Changing a minibinder against a hemerythrin domain-containing protein

The target was a hemerythrin domain-containing protein from Ideonella, or possibly one domain of it.

Target sequence: MRREVLPPIERLQGTHQRMMTTLQDLEALARRLETGGVDETAQTLAGGIHRFFEEVGRTHHDEEERHIFPALLASADPVLEEQVAQLRQDHGWIEQNWRELSPLLDALSQGHTWVEADLLRTMIEVFTQLHHAHIALEESMVYPEARRREAEARTQTAQRRAHWTKEAA

Starting minibinder: QEKIKEALQKVFKELRAVLKKIRKNEESGDFSYEEYRELYRQLNELNAKYFELKEAYREERRR

Co-folded model of the target and the binder:
Amino acid sequence: MRREVLPPIERLQGTHQRMMTTLQDLEALARRLETGGVDETAQTLAGGIHRFFEEVGRTHHDEEERHIFPALLASADPVLEEQVAQLRQDHGWIEQNWRELSPLLDALSQGHTWVEADLLRTMIEVFTQLHHAHIALEESMVYPEARRREAEARTQTAQRRAHWTKEAA
Amino acid sequence: QEKIKEALQKVFKELRAVLKKIRKNEESGDFSYEEYRELYRQLNELNAKYFELKEAYREERRR
């Protein structure tokens, strides 16, 4: 069943919640690999995580860059512009990190064990922490500002409609 | 090679430390914009170094 279409900001925050849940699975996978090897549970976790980020990661970044960032760049606020520039750079780092992690998770999903556990654990930790910092910045600094601007635009449209209706009457 | 792998481990450790500091700055209630700028400058340098090392590692394994 498909989700109904939501306003871009609400849809994007929903994706953040799915990312956070999937990152919890990734952390659970890392813990399991420390003590239990590549059992069926580990393979199932790796497969689900791999599928999620392959399908969702770049698409989510593209949606932010299309629907959120342009209005903030138009603000002429140097702090917002610097934050948006950093968030775009973060998208690049996250996507590059995923390109390195993705084949390892795919291999684990198929039961392969040739991946060095300490290196994999470190890559998982960096990938997870990079997401946490990135999402926190977006939701604490960027999304609230985008919401304010969207709400302001709706108010201005309603005021123009009300004004036009009075004049036509 | 062993040296490239050791360099990768070192970069990972530095990335972990910087990312933890970024989160603490964001969670502190006393967000410092100056700290934010410096930490992200460090993060960008470390990510760039990380990918340079991974490319060198990939090239070494090809030969």

Every structure and outcome here was a computer prediction, and nothing was measured in a laboratory.

Step 1. L19I/Y40F/A48V was made in the starting design, where the binder's Leu19 lay against the target's Gln129 and Leu130, Tyr40 rested on Gln86, and Ala48 grazed Trp93. The modelled interface deteriorated sharply, and the starting design was kept. The variant could not be placed reliably on the target, so its contacts could not show which of these seemingly mild changes was responsible.

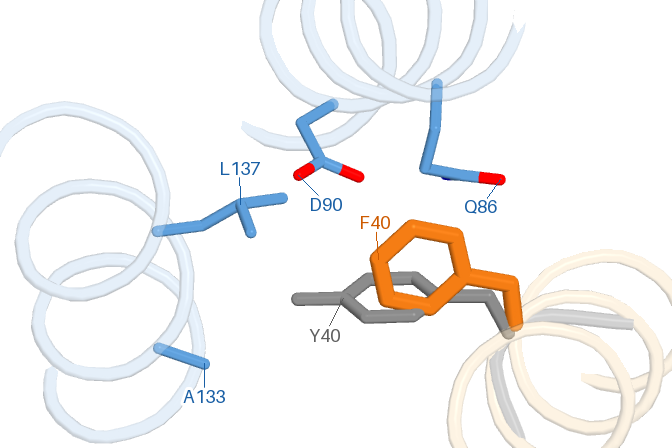
Y40F laid onto the earlier design's pose, with the old side chain gray, the new one orange, and the target's Gln86, Asp90, Ala133 and Leu137 blue. Here and below, any dashes link polar atoms that lie close in one sampled model; the text goes by what most predictions agree on, which may be fewer bonds.

Step 2. L15K/Y36M/A48M replaced the binder's Leu15, which touched target Val126, Tyr36, which met target Gln83 and Leu137, and Ala48, at the edge of target Trp93. The modelled interface deteriorated severely, and the changes were dropped. No dependable binding arrangement emerged. Putting a charged lysine against a valine was plausibly costly, although its effect could not be separated from that of the methionines.

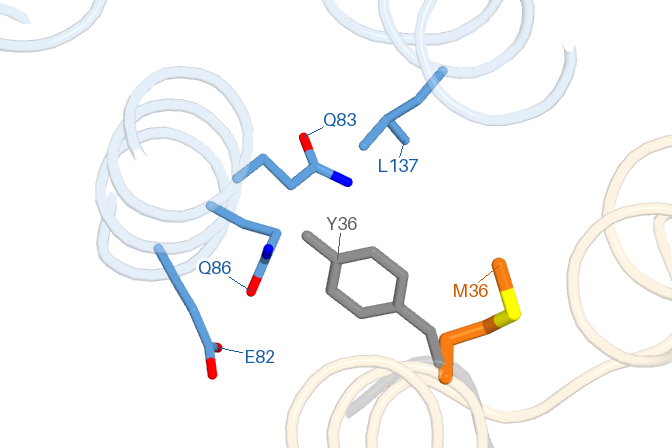
Y36M laid onto the earlier design's pose, with the target's Glu82, Gln83, Gln86 and Leu137.

Step 3. K54M changed a lysine in the binder's second helix that lay along target Glu100 and formed a salt bridge with it. The modelled interface improved, making this the best design so far. Met54 still touched Glu100 and also reached target Met123, while binder Tyr57 settled against target Leu119. The added nonpolar contact probably outweighed the lost charge pair, especially as binder Arg58 also paired with Glu100.

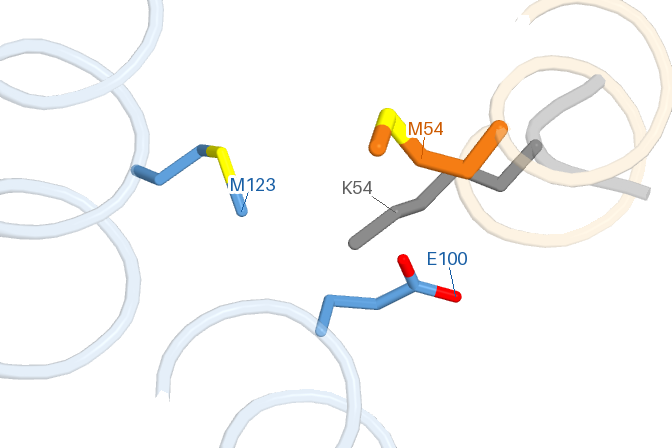
K54M with the target's Glu100 and Met123.

Step 4. Y36I exchanged the second-helix ring that met target Gln83 and Leu137 for a shorter, branched side chain. The modelled interface was about the same as in the best design so far, and the tyrosine stayed. Ile36 had no lasting contact with the target, and binder Phe31 parted from target Met141, which suggested that these contacts contributed little.

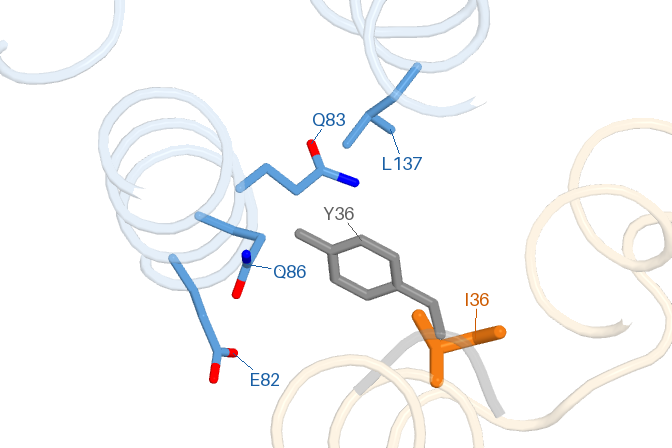
Y36I with the target's Glu82, Gln83, Gln86 and Leu137.

Step 5. E26L altered a glutamate late in the binder's first helix, where it sat against target Ala136 and Leu137. With this change the modelled interface improved, and it was carried forward alongside K54M. Leu26 kept both contacts and added target Met141, though binder Phe51 lost touch with target Glu100. All three of the leucine's partners were nonpolar, so it likely suited them better than a carboxylate, which is costly to remove from water.

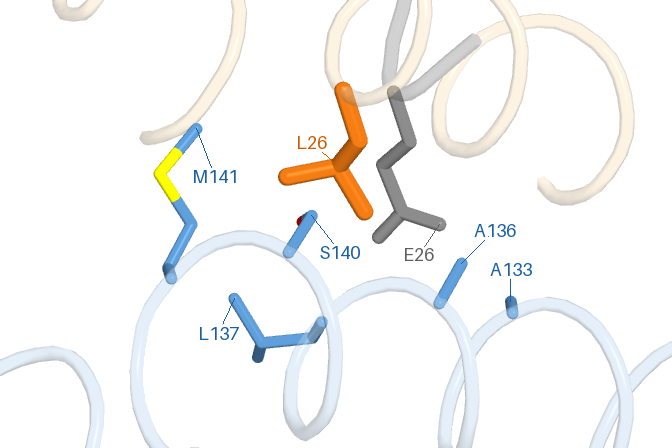
E26L with the target's Ala133, Ala136, Leu137, Ser140 and Met141.

Step 6. E27S/R37E/Y40L involved the binder's Glu27, which brushed target Ala136, Arg37, which formed a salt bridge with target Glu82, and Tyr40, which lay on target Gln86 and Leu137. A large deterioration of the modelled interface followed, and the set was discarded. Ser27 had no stable partner, Leu40 kept only Gln86, and Glu37 brought a negative charge close to Glu82, which also lost its hydrogen bond to binder Tyr33. Charge repulsion and the loss of the tyrosine may both have contributed.

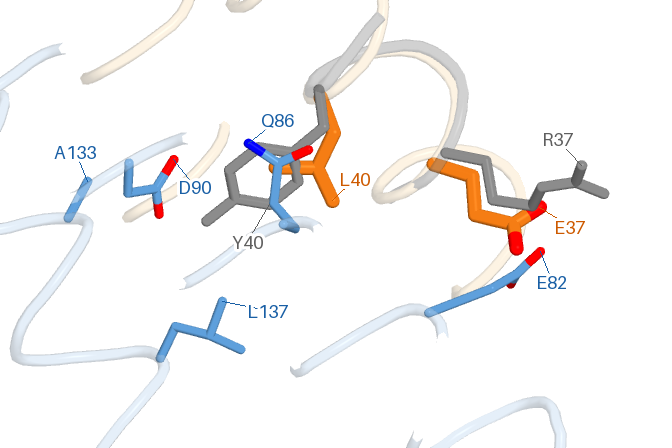
Y40L and R37E with the target's Glu82, Gln86, Asp90, Ala133 and Leu137.

Step 7. R37Y/N47V/R58E changed the binder arginines paired with target Glu82 and Glu100, along with Asn47, which rested on target Trp93. The modelled interface deteriorated greatly, so none of the changes was kept. Tyr37 still touched Glu82 and Val47 still touched Trp93, but Glu58 made no lasting contact. Both salt bridges were gone, as were the hydrogen bonds from binder Tyr33 to Glu82 and binder Asn44 to Trp93. Removing positive charge opposite an acidic surface was a likely cause.

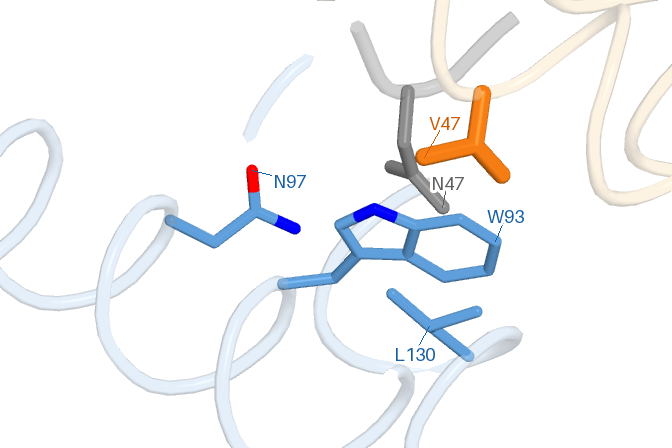
N47V with the target's Trp93, Asn97 and Leu130.

Step 8. Q9T/L19W/N47I replaced the binder's Gln9, which skimmed target Thr122, Leu19, on target Gln129 and Leu130, and Asn47, on target Trp93. The modelled interface held about level, and the variant was set aside. Trp19 added target Val126 and Ile47 added Leu130, while Thr9 had no regular partner. Binder Leu15 lost Val126, among other losses, so the larger side chain seemed mainly to redistribute the packing.

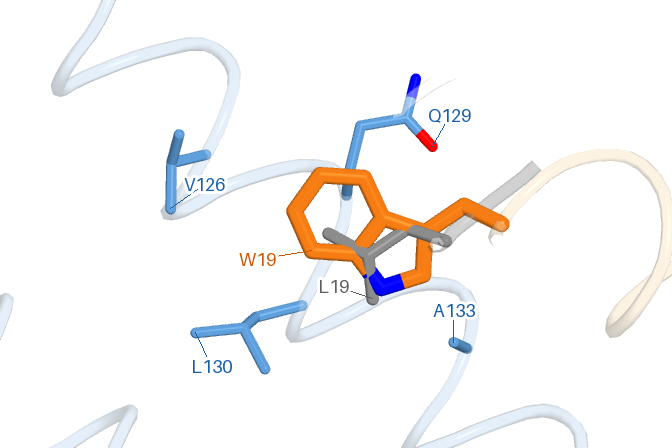
L19W with the target's Val126, Gln129, Leu130 and Ala133.

Step 9. F12A/Y50F/F51M changed three aromatic binder residues. Phe12 covered target Leu119, Thr122, Met123 and Val126; Tyr50 only grazed target Asn97, Glu100 and Met123; and Phe51 lay on target Trp93, Gln96 and Asn97. The modelled interface improved, and all three changes entered the best design so far. Ala12 scarcely reached the target, but Phe50 now met Val126 and Met51 kept its predecessor's partners. Binder Gln9 gained a hydrogen bond to Thr122, and binder Arg16 settled against target Glu125. Removing a bulky ring may have let its neighbours fit better, though no single change could be credited.

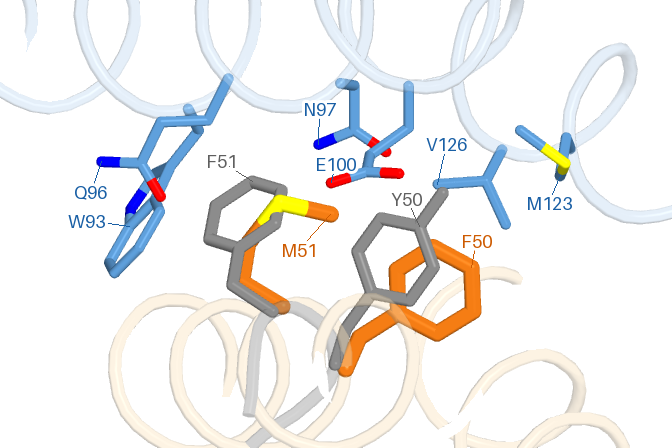
F51M and Y50F with the target's Trp93, Gln96, Asn97, Glu100, Met123 and Val126.

Step 10. Y40F/N47S/R58K affected the binder's second helix, where Tyr40 touched target Gln86 and Leu137, Asn47 touched target Trp93, and Arg58 paired with target Glu100. The modelled interface deteriorated steeply, and the variant was dropped. Phe40 met target Gln86, Asp90, Leu130 and Ala133, Ser47 stayed on Trp93, and Lys58 kept the salt bridge while reaching target Trp114. However, the binder shifted and its Gln9 came away from target Thr122. The new contacts may therefore have reflected a less favorable placement.

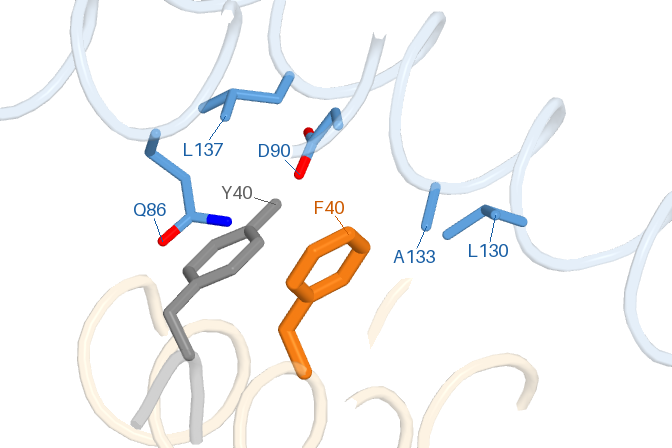
Y40F with the target's Gln86, Asp90, Leu130, Ala133 and Leu137.

Step 11. L8F/Y36F/Y57E replaced the binder's Leu8, just within reach of target Leu119, Tyr36, on target Leu137, and Tyr57, which touched Leu119 and hydrogen-bonded to target Glu116. There was little difference in the modelled interface, and the changes were not adopted. Phe8 lay on target Leu119 and Thr122, Phe36 spread to target Glu82 and Gln83, and Glu57 kept Leu119 without the hydrogen bond. The gains and the loss may have cancelled, or each may have mattered little.

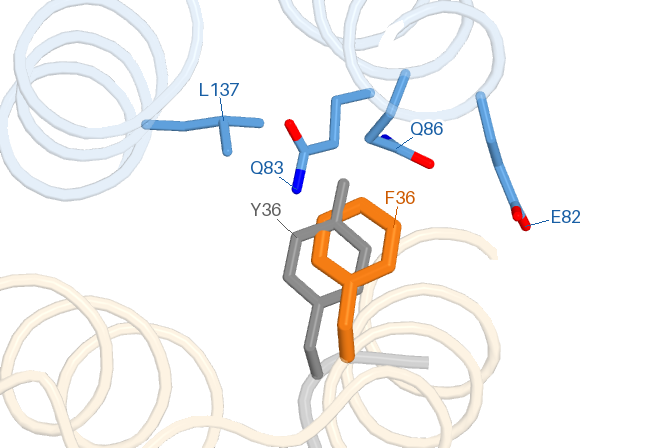
Y36F with the target's Glu82, Gln83, Gln86 and Leu137.

Step 12. Y40F, made alone, removed only the hydroxyl from the binder ring lying on target Gln86 and Leu137. The modelled interface deteriorated, and Tyr40 was retained. Phe40 kept both partners, while binder Leu26 lost target Met141 and binder Lys5 gained packing against target Glu116. These contacts did not clearly explain the result. The hydroxyl may have suited the polar surroundings near target Gln86 and Asp90, and its absence could also have contributed in steps 1, 6 and 10.

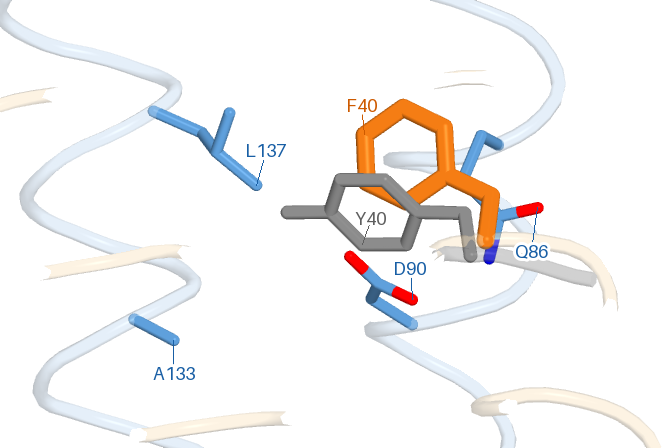
Y40F with the target's Gln86, Asp90, Ala133 and Leu137.

Step 13. R16K changed a first-helix arginine that lay along target Glu125 and Gln129 and formed a salt bridge with the glutamate. The modelled interface was essentially unchanged, so the arginine stayed. Lys16 preserved the salt bridge but no longer touched Gln129, a contact that appeared dispensable.

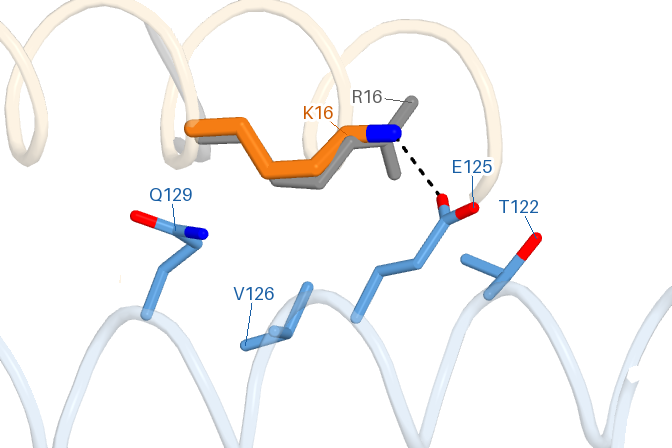
R16K with the target's Thr122, Glu125, Val126 and Gln129.

Step 14. R16Q/L19H/A48V altered that same binder arginine, together with Leu19, on target Gln129 and Leu130, and Ala48, by now resting on target Trp93. The modelled interface neither improved nor deteriorated appreciably, and the set was left behind. Gln16 touched Gln129 but made no salt bridge, His19 added target Ala133, and Val48 stayed on Trp93. Binder Gln9 lost its hydrogen bond to target Thr122. Unless the gains masked their loss, neither polar link was essential.

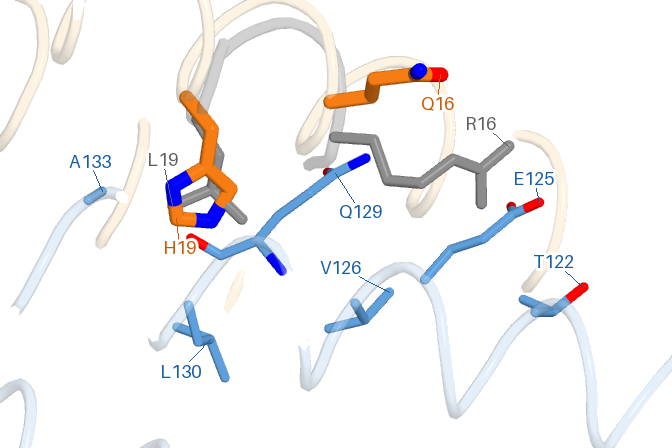
L19H and R16Q with the target's Thr122, Glu125, Val126, Gln129, Leu130 and Ala133.

Step 15. N25D placed a negative charge at a first-helix position that had no persistent contact with the target. The modelled interface remained much as before, and the change was not kept. Asp25 likewise found no partner, which probably explained the neutral result, although a few contacts came and went elsewhere.

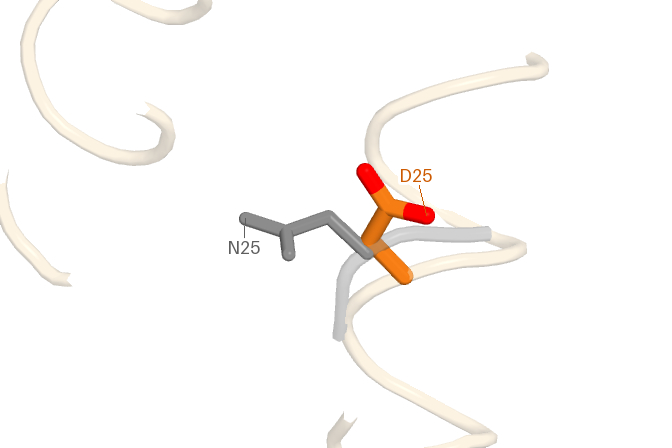
N25D, with no target residue close enough to be drawn.

Step 16. Q9R replaced the binder glutamine that touched and hydrogen-bonded to target Thr122. This left the modelled interface about level, and Gln9 remained. Arg9 formed a salt bridge with target Asp118, but binder Lys5 lost its own bridge to that residue. One positive group seemed simply to have displaced another.

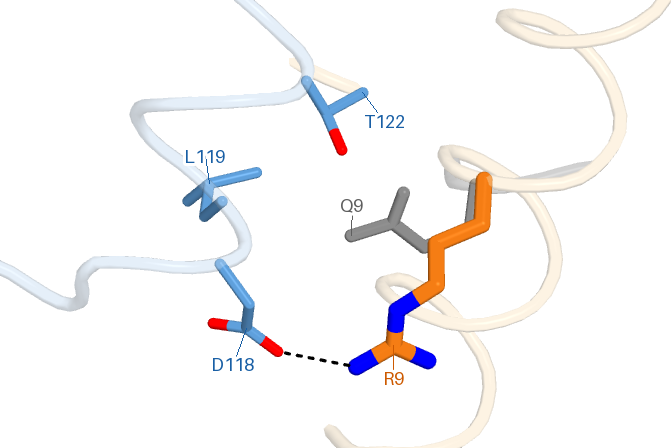
Q9R with the target's Asp118, Leu119 and Thr122.

Step 17. M54L revisited the binder methionine lying against target Glu100 and Met123. The modelled interface held steady, and methionine was kept. Leu54 touched the same two residues, suggesting that the gain in step 3 came from nonpolar character more than from anything peculiar to methionine.

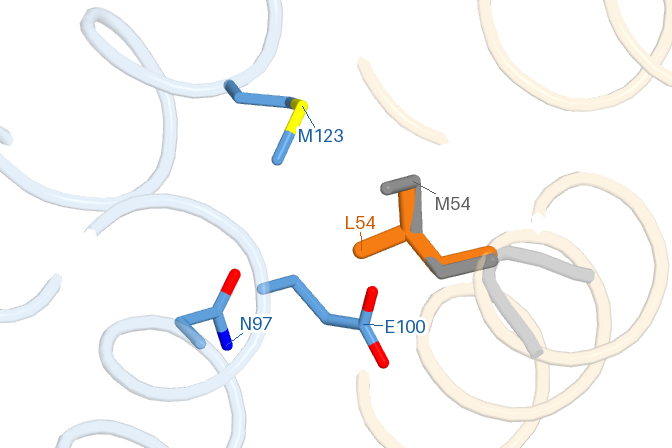
M54L with the target's Asn97, Glu100 and Met123.

Step 18. Y33L changed a tyrosine early in the binder's second helix, which rested on target Val79 and Glu82 and hydrogen-bonded to the latter. No real difference appeared in the modelled interface, and the change was not carried forward. Leu33 kept only Val79, so the link to Glu82 apparently added little.

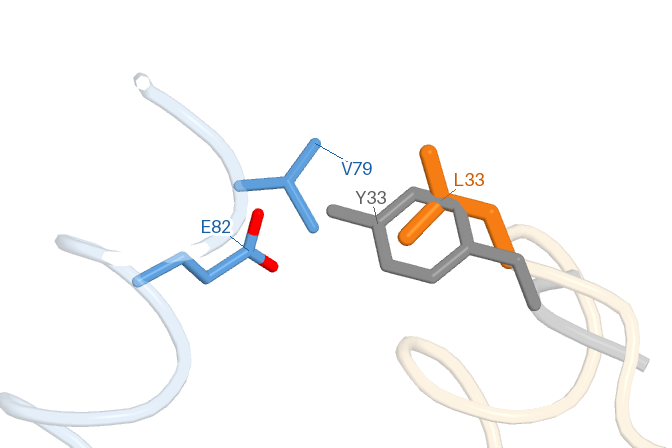
Y33L with the target's Val79 and Glu82.

Step 19. R16K/K24D/Y33L combined changes at the binder's Arg16, on target Glu125 and Gln129, Lys24, which had no regular target partner, and Tyr33, on target Val79 and Glu82. The modelled interface was again comparable, and the best design so far stood. Lys16 kept the Glu125 salt bridge, Leu33 kept Val79, and Asp24 stayed unengaged, while binder Arg23 gained a hydrogen bond to Gln129. Two changes tolerated separately thus seemed to be tolerated together.

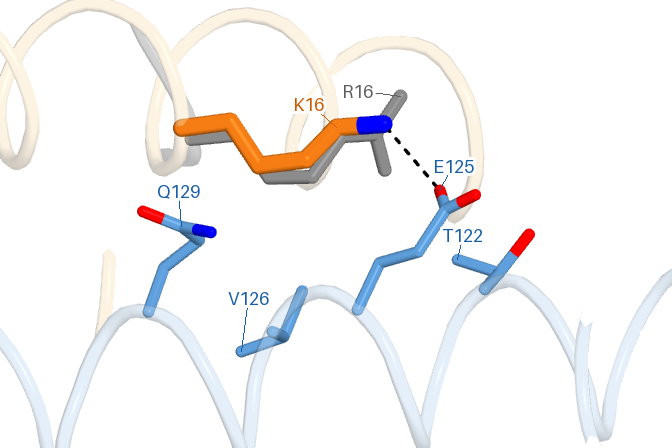
R16K with the target's Thr122, Glu125, Val126 and Gln129.

The best design overall came from step 9 and carried F12A/E26L/Y50F/F51M/K54M. Its modelled interface was greatly improved over the start and was predicted with confidence.

Final minibinder: QEKIKEALQKVAKELRAVLKKIRKNLESGDFSYEEYRELYRQLNELNAKFMELMEAYREERRR

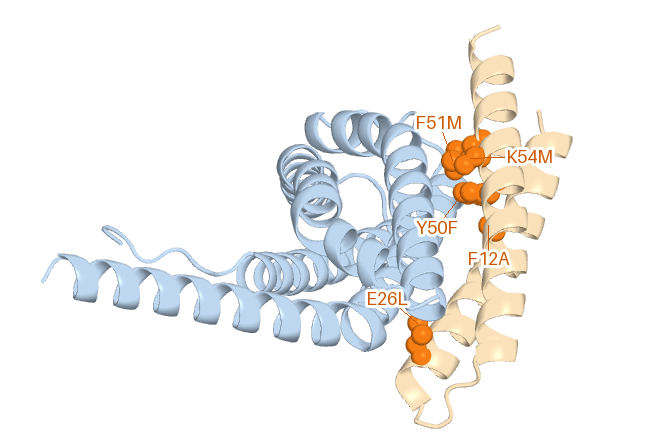
The whole final complex, with the target pale blue, the binder pale orange, and the side chains that differ from the start as orange spheres.

Against this target, the predictions favored nonpolar side chains at two binder positions, each supported by a single change: leucine at 26, against target Ala136, Leu137 and Met141, and methionine or leucine at 54, against target Glu100 and Met123. They also favored binder Ala12, Phe50 and Met51 as a group, with Phe50 on target Val126 and Met51 on target Trp93. Position 40 called for tyrosine against target Gln86 and Leu137, since the modelled interface deteriorated in every variant that replaced it.

Less directly, the predictions supported keeping binder Leu15 on target Val126, and binder Arg37 and Arg58 opposite target Glu82 and Glu100. Lysine at 15 and glutamate at 37 or 58 looked best avoided, though each was tried only alongside other changes. Binder positions 9, 16, 19, 33 and 36 each accepted some substitutions without predicted benefit, and extra contacts alone did not reliably help. The favored binder met the target's nonpolar patches with nonpolar side chains while keeping Tyr40 and the positive charges facing the target's glutamates.